The target is an outer membrane beta-barrel protein from Bacteroidales.

Target sequence: MKKTVFLLLMVFGCAMANAQDWNFGGDSYETKRNNFGIELGVGGTGDITVDLGIKWQTNLHENIAWDVITLKALADVENDLGKSCTGQLMTGLRLLSPDFSGMAIYANARAGYAHNFDSSNGGFAFEAGAGVNVTRHIYLGYAYNQFKLDDVKVKYHAFRVGFLF

Starting minibinder sequence: DEEERERMRQRLAFALFFLYSLARGGIVEDDDEDAEETTVRSLHIAMAIVAAATGMDVDEMRREFLEFLEEMRRR

The predicted pose of the binder on its target:
Amino acid sequence: MKKTVFLLLMVFGCAMANAQDWNFGGDSYETKRNNFGIELGVGGTGDITVDLGIKWQTNLHENIAWDVITLKALADVENDLGKSCTGQLMTGLRLLSPDFSGMAIYANARAGYAHNFDSSNGGFAFEAGAGVNVTRHIYLGYAYNQFKLDDVKVKYHAFRVGFLF
Amino acid sequence: DEEERERMRQRLAFALFFLYSLARGGIVEDDDEDAEETTVRSLHIAMAIVAAATGMDVDEMRREFLEFLEEMRRR
């Protein structure tokens, strides 16, 4: 597994280097400074968990964006619905590779607070992810989300599908 | 146009392989045998969402991804 992570980092590095040779001189597609985002996540470590989130993203630089506010709801869909529902409120940064073939690789990290409405407790929440902007409006990725409910750490792995407007 | 559709198909194949490889690395390290099955089920759901959003044929996307996985497994 650590070898696989290392290989993926090498592939990412190679993609970054090759993207630097991508200089056509044409206009890049203009993106809005502020974007509204909708994200979906599907994953878990046993039972399927889903999440739905909205975010406000502002572009600080060509390769750097600020996820100003992300509001997310997570639910375990293979148990009785409503058995466990967690909300998260986060802020963070999103890094983008140079454009290659109209795509970009992204990496992001967000942190904030999680609150579980069933147990009425919460704690620190953290999410890190990486993936691909397939277009300027759609991204696909993997996310690792971790949060505390008092002294209990909960881990959540998800495939992320996101849309930017 | 047909060239644009083919480019989208290639982008999605690359993206799906990339994110599956990351997810498998992260989930398998947690040493949960059910994690691999959950990952595959989750990916099929994600493919359906992406196909709906992009107007792509979900069956073709699934077939291409499974063929790619099978090729990797043989190596």
């Amino acid at each position: 597994m650590k070898k696989t992570v290392f290989l993926l980092l090498m592939v990412f590095g190679c993609a970054m280097a090759n993207a630097q040779d991508w200089n056509f001189g044409g206009d890049s597609y203009e993106t809005k400074r502020n974007n509204f985002g909708i994200e979906l996540g599907v994953g878990g470590t046993g039972d399927i968990t889903v999440d739905l989130g909205i975010k406000w993203q502002t572009n600080l630089h060509e390769n750097i964006a600020w996820d100003v506010i992300t509001l997310k709801a997570l639910a375990d869909v293979e148990n009785d619905l409503g058995k466990s529902c967690t909300g998260q409120l986060m802020t963070g940064l999103r890094l983008l590779s140079p454009d290659f073939s109209g795509m970009a690789i992204y990496a992001n990290a967000r942190a904030g607070y999680a609150h579980n409405f069933d147990s009425s407790n919460g704690g620190f929440a953290f999410e890190a992810g990486a993936g691909v902007n397939v277009t300027r409006h759609i991204y696909l990725g993997y996310a690792y989300n971790q949060f505390k409910l008092d002294d209990v750490k909960v881990k959540y792995h998800a495939f992320r599908v996101g849309f930017l407007f | 146009d047909e060239e644009e559709r083919e480019r989208m198909r290639q982008r999605l194949a690359f993206a799906l392989f990339f994110l599956y490889s990351l997810a498998r690395g992260g989930i398998v390290e947690d040493d949960d045998e059910d994690a691999e099955e959950t990952t595959v089920r989750s990916l099929h759901i994600a493919m359906a969402i992406v196909a709906a959003a992009t107007g792509m044929d979900v069956d073709e996307m699934r077939r291409e991804f499974l063929e790619f996985l099978e090729e990797m497994r043989r190596r």

The structures and the effect of each sequence change are computed predictions, not measurements.

## Trial 1: Arg11Thr, Glu29Gln, Arg41Tyr

Together, Arg11Thr, Glu29Gln and Arg41Tyr are a predicted loss for binding, so the starting design remains the current lead. Binder Arg11 hydrogen-bonds to the backbone of target Ser101 and Val134, binder Glu29 meets the target's N-terminus, and binder Arg41 forms a salt bridge with target Glu78. All three charges go at once and the variant cannot be placed reliably, so no single replacement can be blamed.

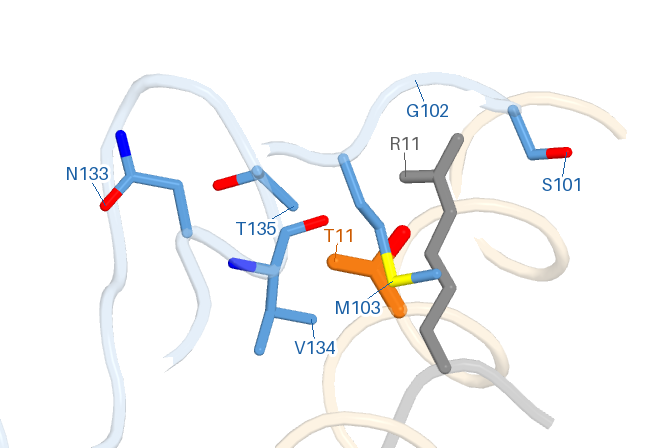
Arg11Thr, overlaid on the earlier pose near target Ser101 and Val134, with the old side chain gray, the new one orange and target residues blue. Here and below, any dashes link polar atoms that lie close in one sampled model; a bond that most other predictions lack is treated as absent in the text.

## Trial 2: Arg11Thr

The variant with Arg11Thr alone is dropped, as it is predicted to bind worse. Besides making its hydrogen bonds, this first-helix arginine lies along target Gly102, Met103 and Val134. The new pose is uncertain, but threonine is probably too short to span that surface and reach both backbone sites.

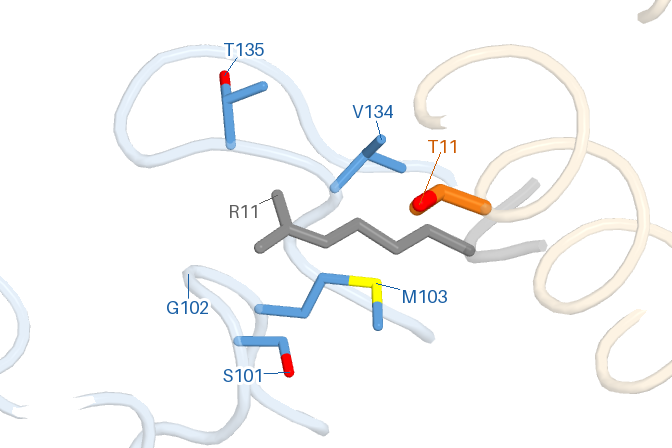
Arg11Thr beside target Ser101, Gly102, Met103 and Val134.

## Trial 3: Arg41Met

In the modelled complex, the Arg41Met variant binds less favorably than the current lead. From the binder's second helix, Arg41 leans on target Ile48 and pairs with target Glu78. Methionine could supply the nonpolar contact but has no charge. No dependable pose emerges, though the result suggests that the arginine's polar tip matters.

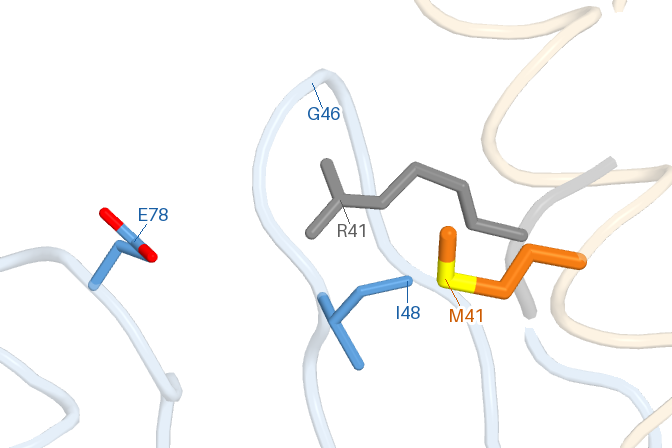
Arg41Met with target Gly46, Ile48 and Glu78.

## Trial 4: Arg11Met, Phe18Tyr, Arg41Glu

Combining Arg11Met, Phe18Tyr and Arg41Glu is a large predicted loss for binding. The binder gives up the hydrogen-bonding group at position 11 and puts a negative charge where it faced target Glu78. It also adds a hydroxyl to the ring that covers target Ile105, Gly131 and Val132. Each could be costly, and the unresolved pose cannot separate them.

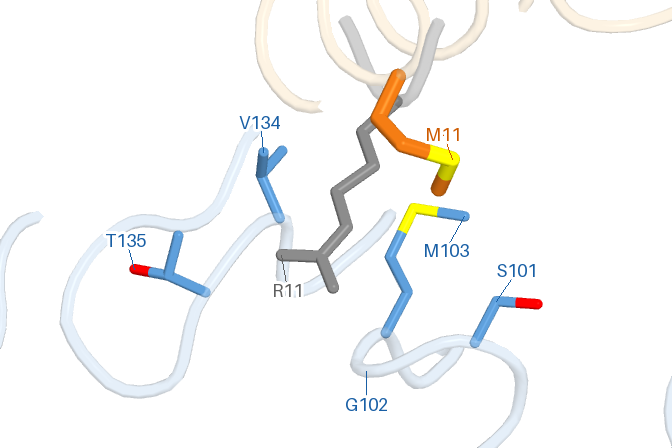
Arg11Met, overlaid on the earlier pose near target Ser101, Met103 and Val134.

## Trial 5: Leu12Met, Phe14Trp, Leu22Ile

The Leu12Met, Phe14Trp and Leu22Ile variant is set aside for weaker predicted binding. Along the binder's first helix, Leu12 touches target Val134, Phe14 meets target Phe100 and Val132, and Leu22 meets target Leu8, Ala130 and Tyr142. All three positions stay hydrophobic, so shape may matter here, although the model settles on no clear arrangement.

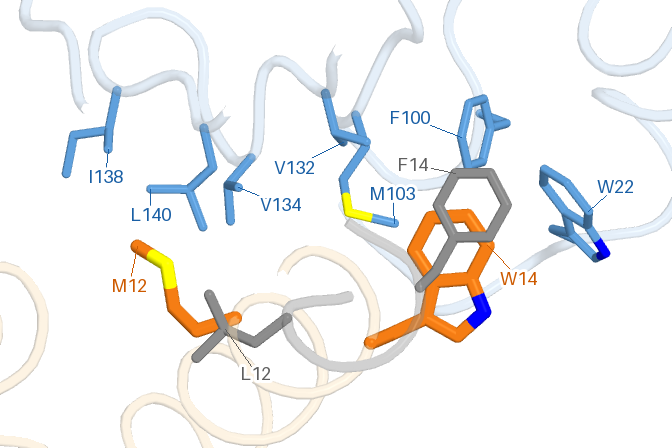
Phe14Trp and Leu12Met near target Phe100, Val132 and Val134.

## Trial 6: Leu12Glu, Phe14Met, Ser21Thr

With Leu12Glu, Phe14Met and Ser21Thr, the binder is predicted to bind far less favorably than the current lead. Binder Ser21 has no consistent target contact to lose. A charge beside target Val134 and the missing aromatic ring beside target Phe100 are likelier causes, but neither is isolated and the pose is unreliable.

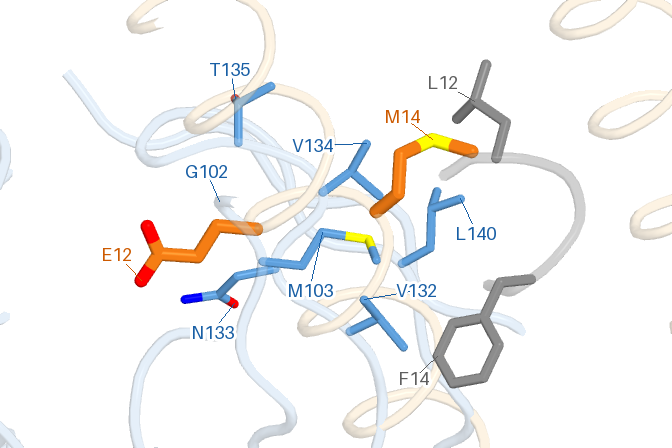
Phe14Met and Leu12Glu, overlaid on the earlier pose near target Val132, Val134 and Leu140.

## Trial 7: Ala53Met

Ala53Met is a loss for predicted binding. Binder Ala53, on the second helix, sits against target Phe163. A methyl group already reaches that ring, so a longer side chain may crowd it, though there is no trustworthy pose to confirm this.

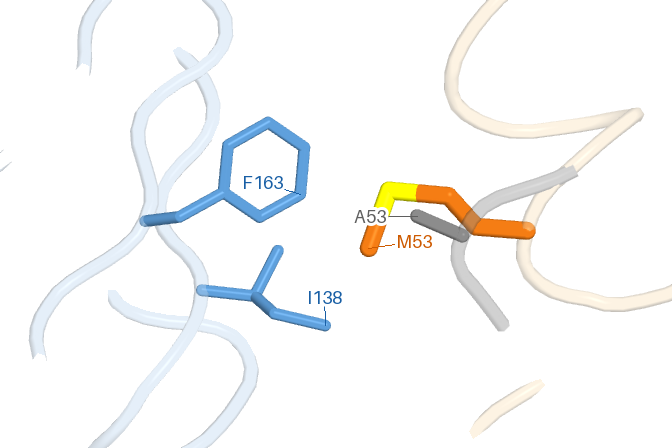
Ala53Met, overlaid on the earlier pose beside target Ile138 and Phe163.

## Trial 8: Glu29Pro

The Glu29Pro variant is expected to bind worse and is discarded. Glu29, in the loop between the binder's helices, touches target Met1 and hydrogen-bonds to the backbone of target Lys2. Proline removes the carboxylate and restricts the loop's backbone. With the binder's placement in doubt, it is unclear which matters.

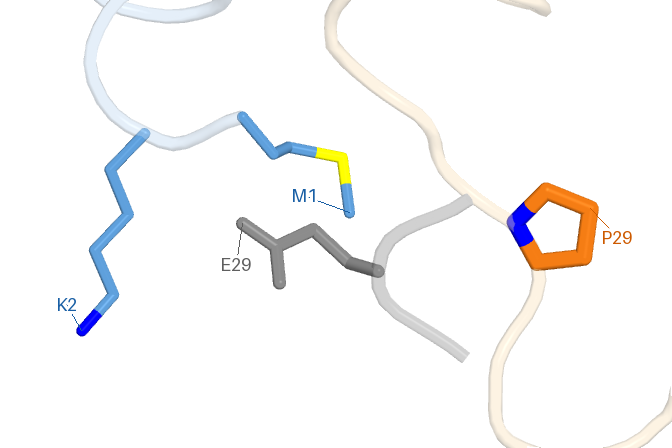
Glu29Pro, overlaid on the earlier pose near target Met1 and Lys2.

## Trial 9: Thr38His

In the computed complex, the Thr38His variant binds less favorably than the current lead. Binder Thr38, early in the second helix, hydrogen-bonds to the backbone of Gly46 in a glycine-rich target loop. The histidine's contacts cannot be established, but its ring may be too bulky for so close an approach.

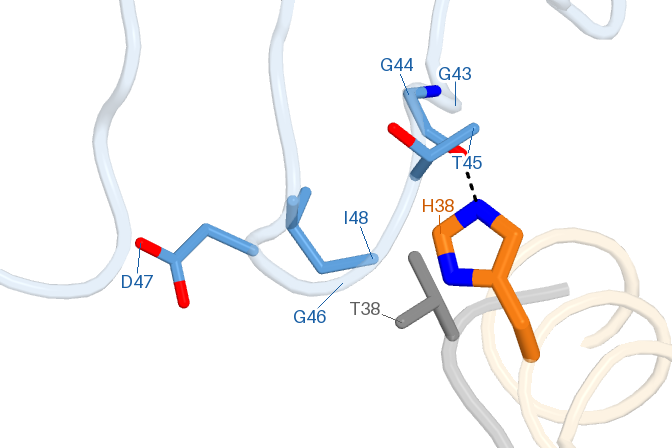
Thr38His beside the target loop from Gly43 to Ile48.

## Trial 10: Arg11Leu, Thr38Gly, Leu43Phe

Arg11Leu, Thr38Gly and Leu43Phe add up to a predicted loss for binding, with no well-defined pose. Like threonine and methionine, leucine cannot reproduce binder Arg11's hydrogen bonds to the target backbone. Glycine may also loosen the second helix, while phenylalanine adds bulk where binder Leu43 meets target Phe159. Their separate effects are unknown.

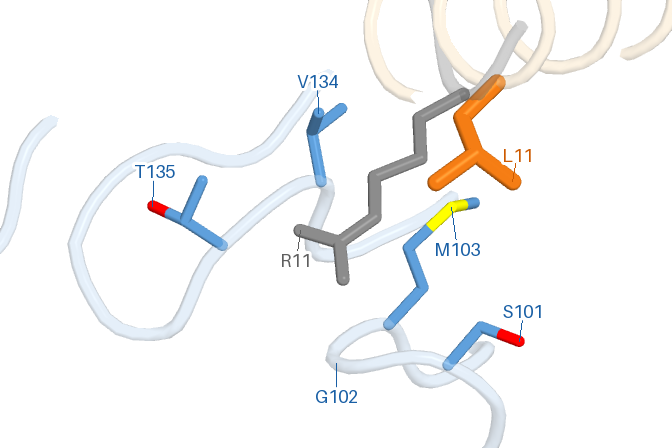
Arg11Leu near target Ser101, Met103 and Val134.

## Trial 11: Ala46Phe

The Ala46Phe variant is kept: it is predicted to bind better and becomes the current lead. Binder Ala46, on the second helix, only grazes target Phe159 and Val161. Phenylalanine rests against both and also reaches target Leu140 and Arg160. The ring appears to fill space that alanine leaves empty over these largely hydrophobic strands.

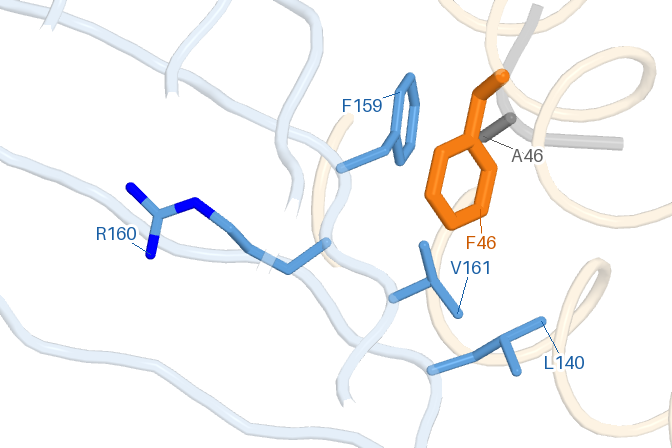
Ala46Phe with target Leu140, Phe159, Arg160 and Val161.

## Trial 12: Leu19Ser

In the modelled complex, the Leu19Ser variant binds more favorably than the current lead and replaces it. Leu19, on the binder's first helix, contacts target Leu140, Gly141 and Phe159. Serine gives up Leu140, keeps the other two and hydrogen-bonds to the backbone of Gly141. Glycine leaves its backbone accessible, which plausibly suits a small hydroxyl.

The smaller residue may also let the helices settle differently. Binder Tyr20 now touches target Phe159, binder Phe46 reaches target Val42, and binder Ile49 picks up target Leu40.

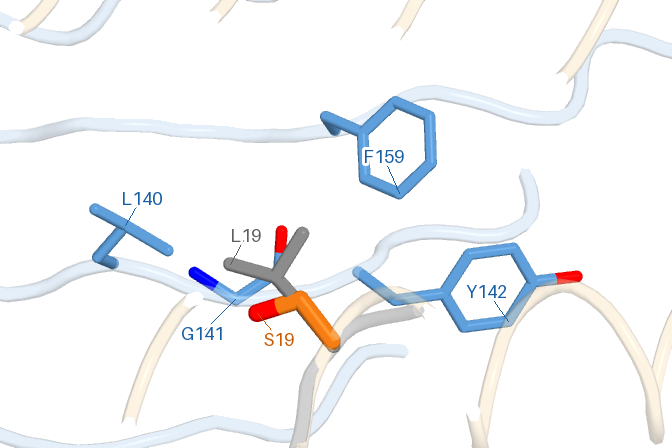
Leu19Ser near target Leu140, Gly141 and Phe159, with the old binder overlaid on the new pose.

## Trial 13: Ser42Pro, Leu43His, Ala53Arg

Together, Ser42Pro, Leu43His and Ala53Arg are a large predicted loss for binding. Binder Ser42 and Leu43 both touch target Phe159, and binder Ala53 now lies against target Phe12, Met16 and Phe163. Proline may disrupt the second helix, and the other replacements bring polar or charged groups to nonpolar surfaces. The model offers no firm placement to distinguish these causes.

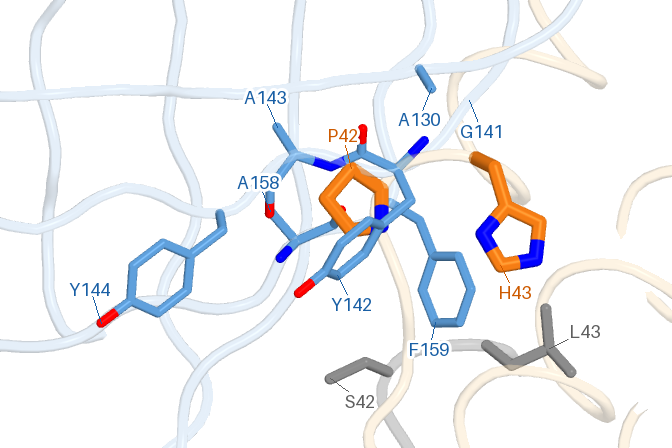
Ser42Pro and Leu43His, overlaid on the earlier pose near target Tyr142 and Phe159.

## Trial 14: Ile27Ala, Arg41Lys, Ser42Gln

The Ile27Ala, Arg41Lys and Ser42Gln variant shows no clear gain or loss in predicted binding, so the current lead stands. Alanine in the binder's loop nearly loses touch with target His157. Lysine keeps the contacts with target Ile48 and Glu78, but not arginine's hydrogen bond to the backbone of target Gly46.

Glutamine stays on target Phe159, trades target Val42 for Gly43 and Ile48, and hydrogen-bonds to the backbone of target Gly44. Binder Thr38 loses its hold on that loop, while binder Leu12 gains target Leu140. These changes may roughly cancel.

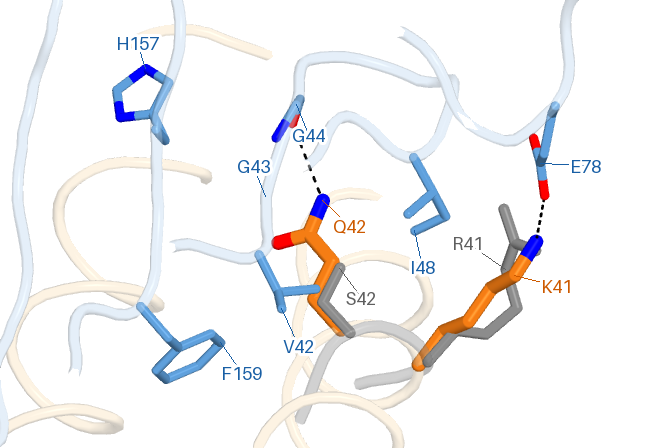
Ser42Gln and Arg41Lys near target Gly44, Ile48, Glu78 and Phe159, with the old binder overlaid on the new pose.

## Trial 15: Arg11Met, Tyr20Gln, Phe46Arg

With Arg11Met, Tyr20Gln and Phe46Arg, the binder is modelled as binding far less favorably than the current lead. Binder position 11 again loses its hydrogen-bonding group, and the rings at binder positions 20 and 46 no longer lie beside target Phe159. A charge among target Val42, Leu140 and Val161, next to target Arg160, looks especially unsuitable. That remains an inference, given three replacements and an uncertain pose.

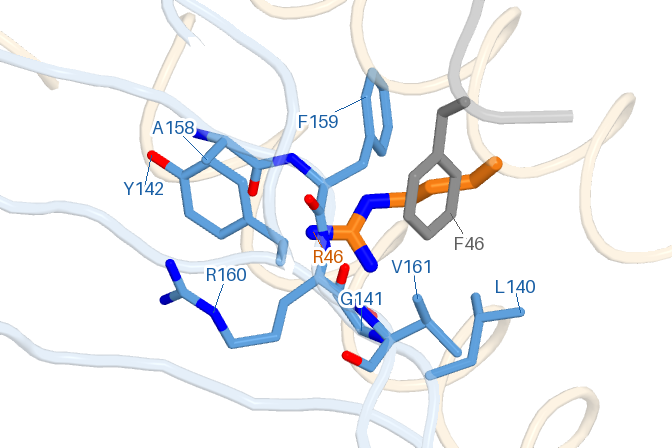
Phe46Arg, overlaid on the earlier pose near target Leu140, Phe159, Arg160 and Val161.

## Trial 16: Asp34Glu, Thr39Val, Phe46Tyr

Asp34Glu, Thr39Val and Phe46Tyr are jointly a predicted gain for binding, and all three enter the current lead. Tyrosine keeps every contact of binder Phe46 and adds hydrogen bonds to the backbone of target Gly141 and Arg160. Binder Glu34 reaches target Gly46, whereas aspartate only brushes target Thr45. Binder Val39 keeps threonine's contact with target Phe159 using a wholly nonpolar side chain.

Elsewhere, binder Leu12 gains target Leu140 and binder Glu29 gains target Lys3, while binder Tyr20 and Ile49 lose target Phe159 and Leu40, respectively. The tyrosine hydroxyl is an appealing explanation, but it is not tested alone.

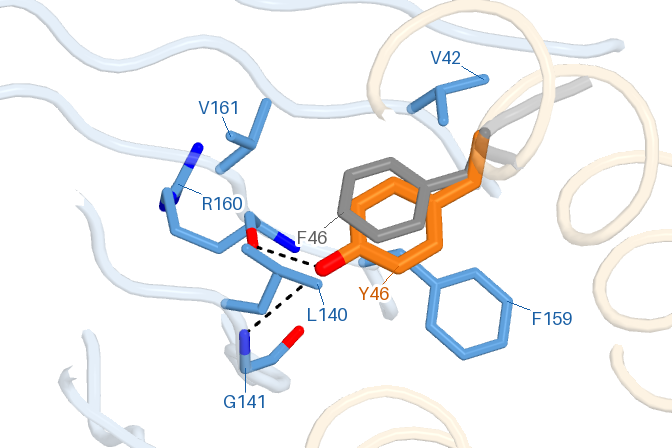
Phe46Tyr among target Leu140, Gly141, Phe159 and Arg160, with the old binder overlaid on the new pose.

## Trial 17: Leu16Ser, Thr38Ala, Ser42Gln

The Leu16Ser, Thr38Ala and Ser42Gln variant is retained as the current lead, with better predicted binding. Binder Gln42 again hydrogen-bonds to the backbone of target Gly44, touching target Gly43 and Phe159 while leaving target Val42. Binder Ala38 gives up threonine's contact with target Gly44 and its hydrogen bond to target Gly46, and binder Ser16 keeps only a faint contact with target Leu140.

Binder Met8 gains target Thr135, while binder Ile27, Glu29 and Asp30 lose target His157, Lys3 and Lys155, respectively. A small residue at position 38 may let glutamine take over at the target loop. However, Ser42Gln also appears in the neutral trial 14, and the contacts do not fully explain the gain.

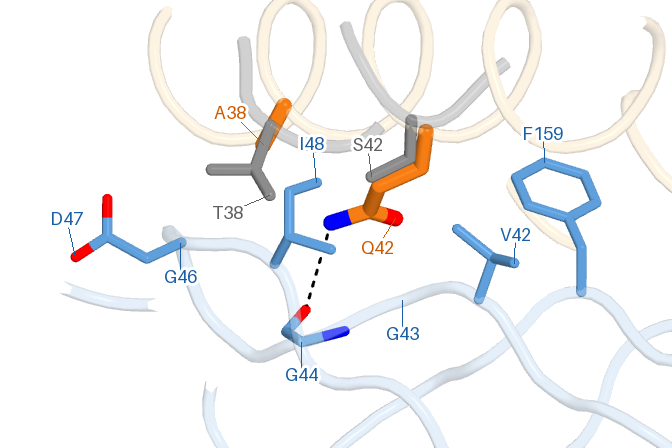
Ser42Gln and Thr38Ala near target Gly43, Gly44, Gly46 and Phe159, with the old binder overlaid on the new pose.

## The design and what the target favors

The best design overall comes from trial 17 and carries Leu16Ser, Leu19Ser, Asp34Glu, Thr38Ala, Thr39Val, Ser42Gln and Ala46Tyr. It is predicted to bind far better than the starting design, and its interface is modelled with confidence.

Final sequence: DEEERERMRQRLAFASFFSYSLARGGIVEDDDEEAEEAVVRQLHIYMAIVAAATGMDVDEMRREFLEFLEEMRRR

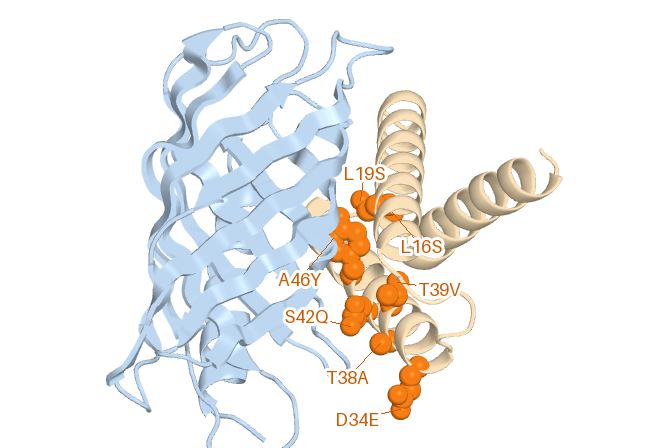
The whole final complex, with the target pale blue, the binder pale orange and side chains that differ from the start as orange spheres.

The predictions favor two helices that cover the target's hydrophobic strands and hydrogen-bond to accessible backbone. The clearest preferences are an aromatic ring at binder position 46, over target Leu140, Phe159 and Val161, and serine at binder position 19, against target Gly141. Tyrosine at 46, glutamine at 42 and alanine at 38 are supported only in combinations.

Binder Arg11 is worth keeping for its reach to the backbone of target Ser101 and Val134. Binder position 41 appears to prefer a long, positively charged side chain, although in the final model Arg41 bonds to the backbone of target Gly46 and no longer pairs steadily with target Glu78. Binder Leu12, Phe14, Ala15, Phe18, Leu22 and Ala23 provide nonpolar cover on the first helix, as do Val39, Leu43, Ile45, Ile49, Val50 and Ala53 on the second.

The predictions disfavor bulky side chains at binder positions 38 and 53 and proline at 29. Less certainly, since the evidence comes from combined replacements, they also disfavor proline within the second helix and new charges facing the target's hydrophobic surface.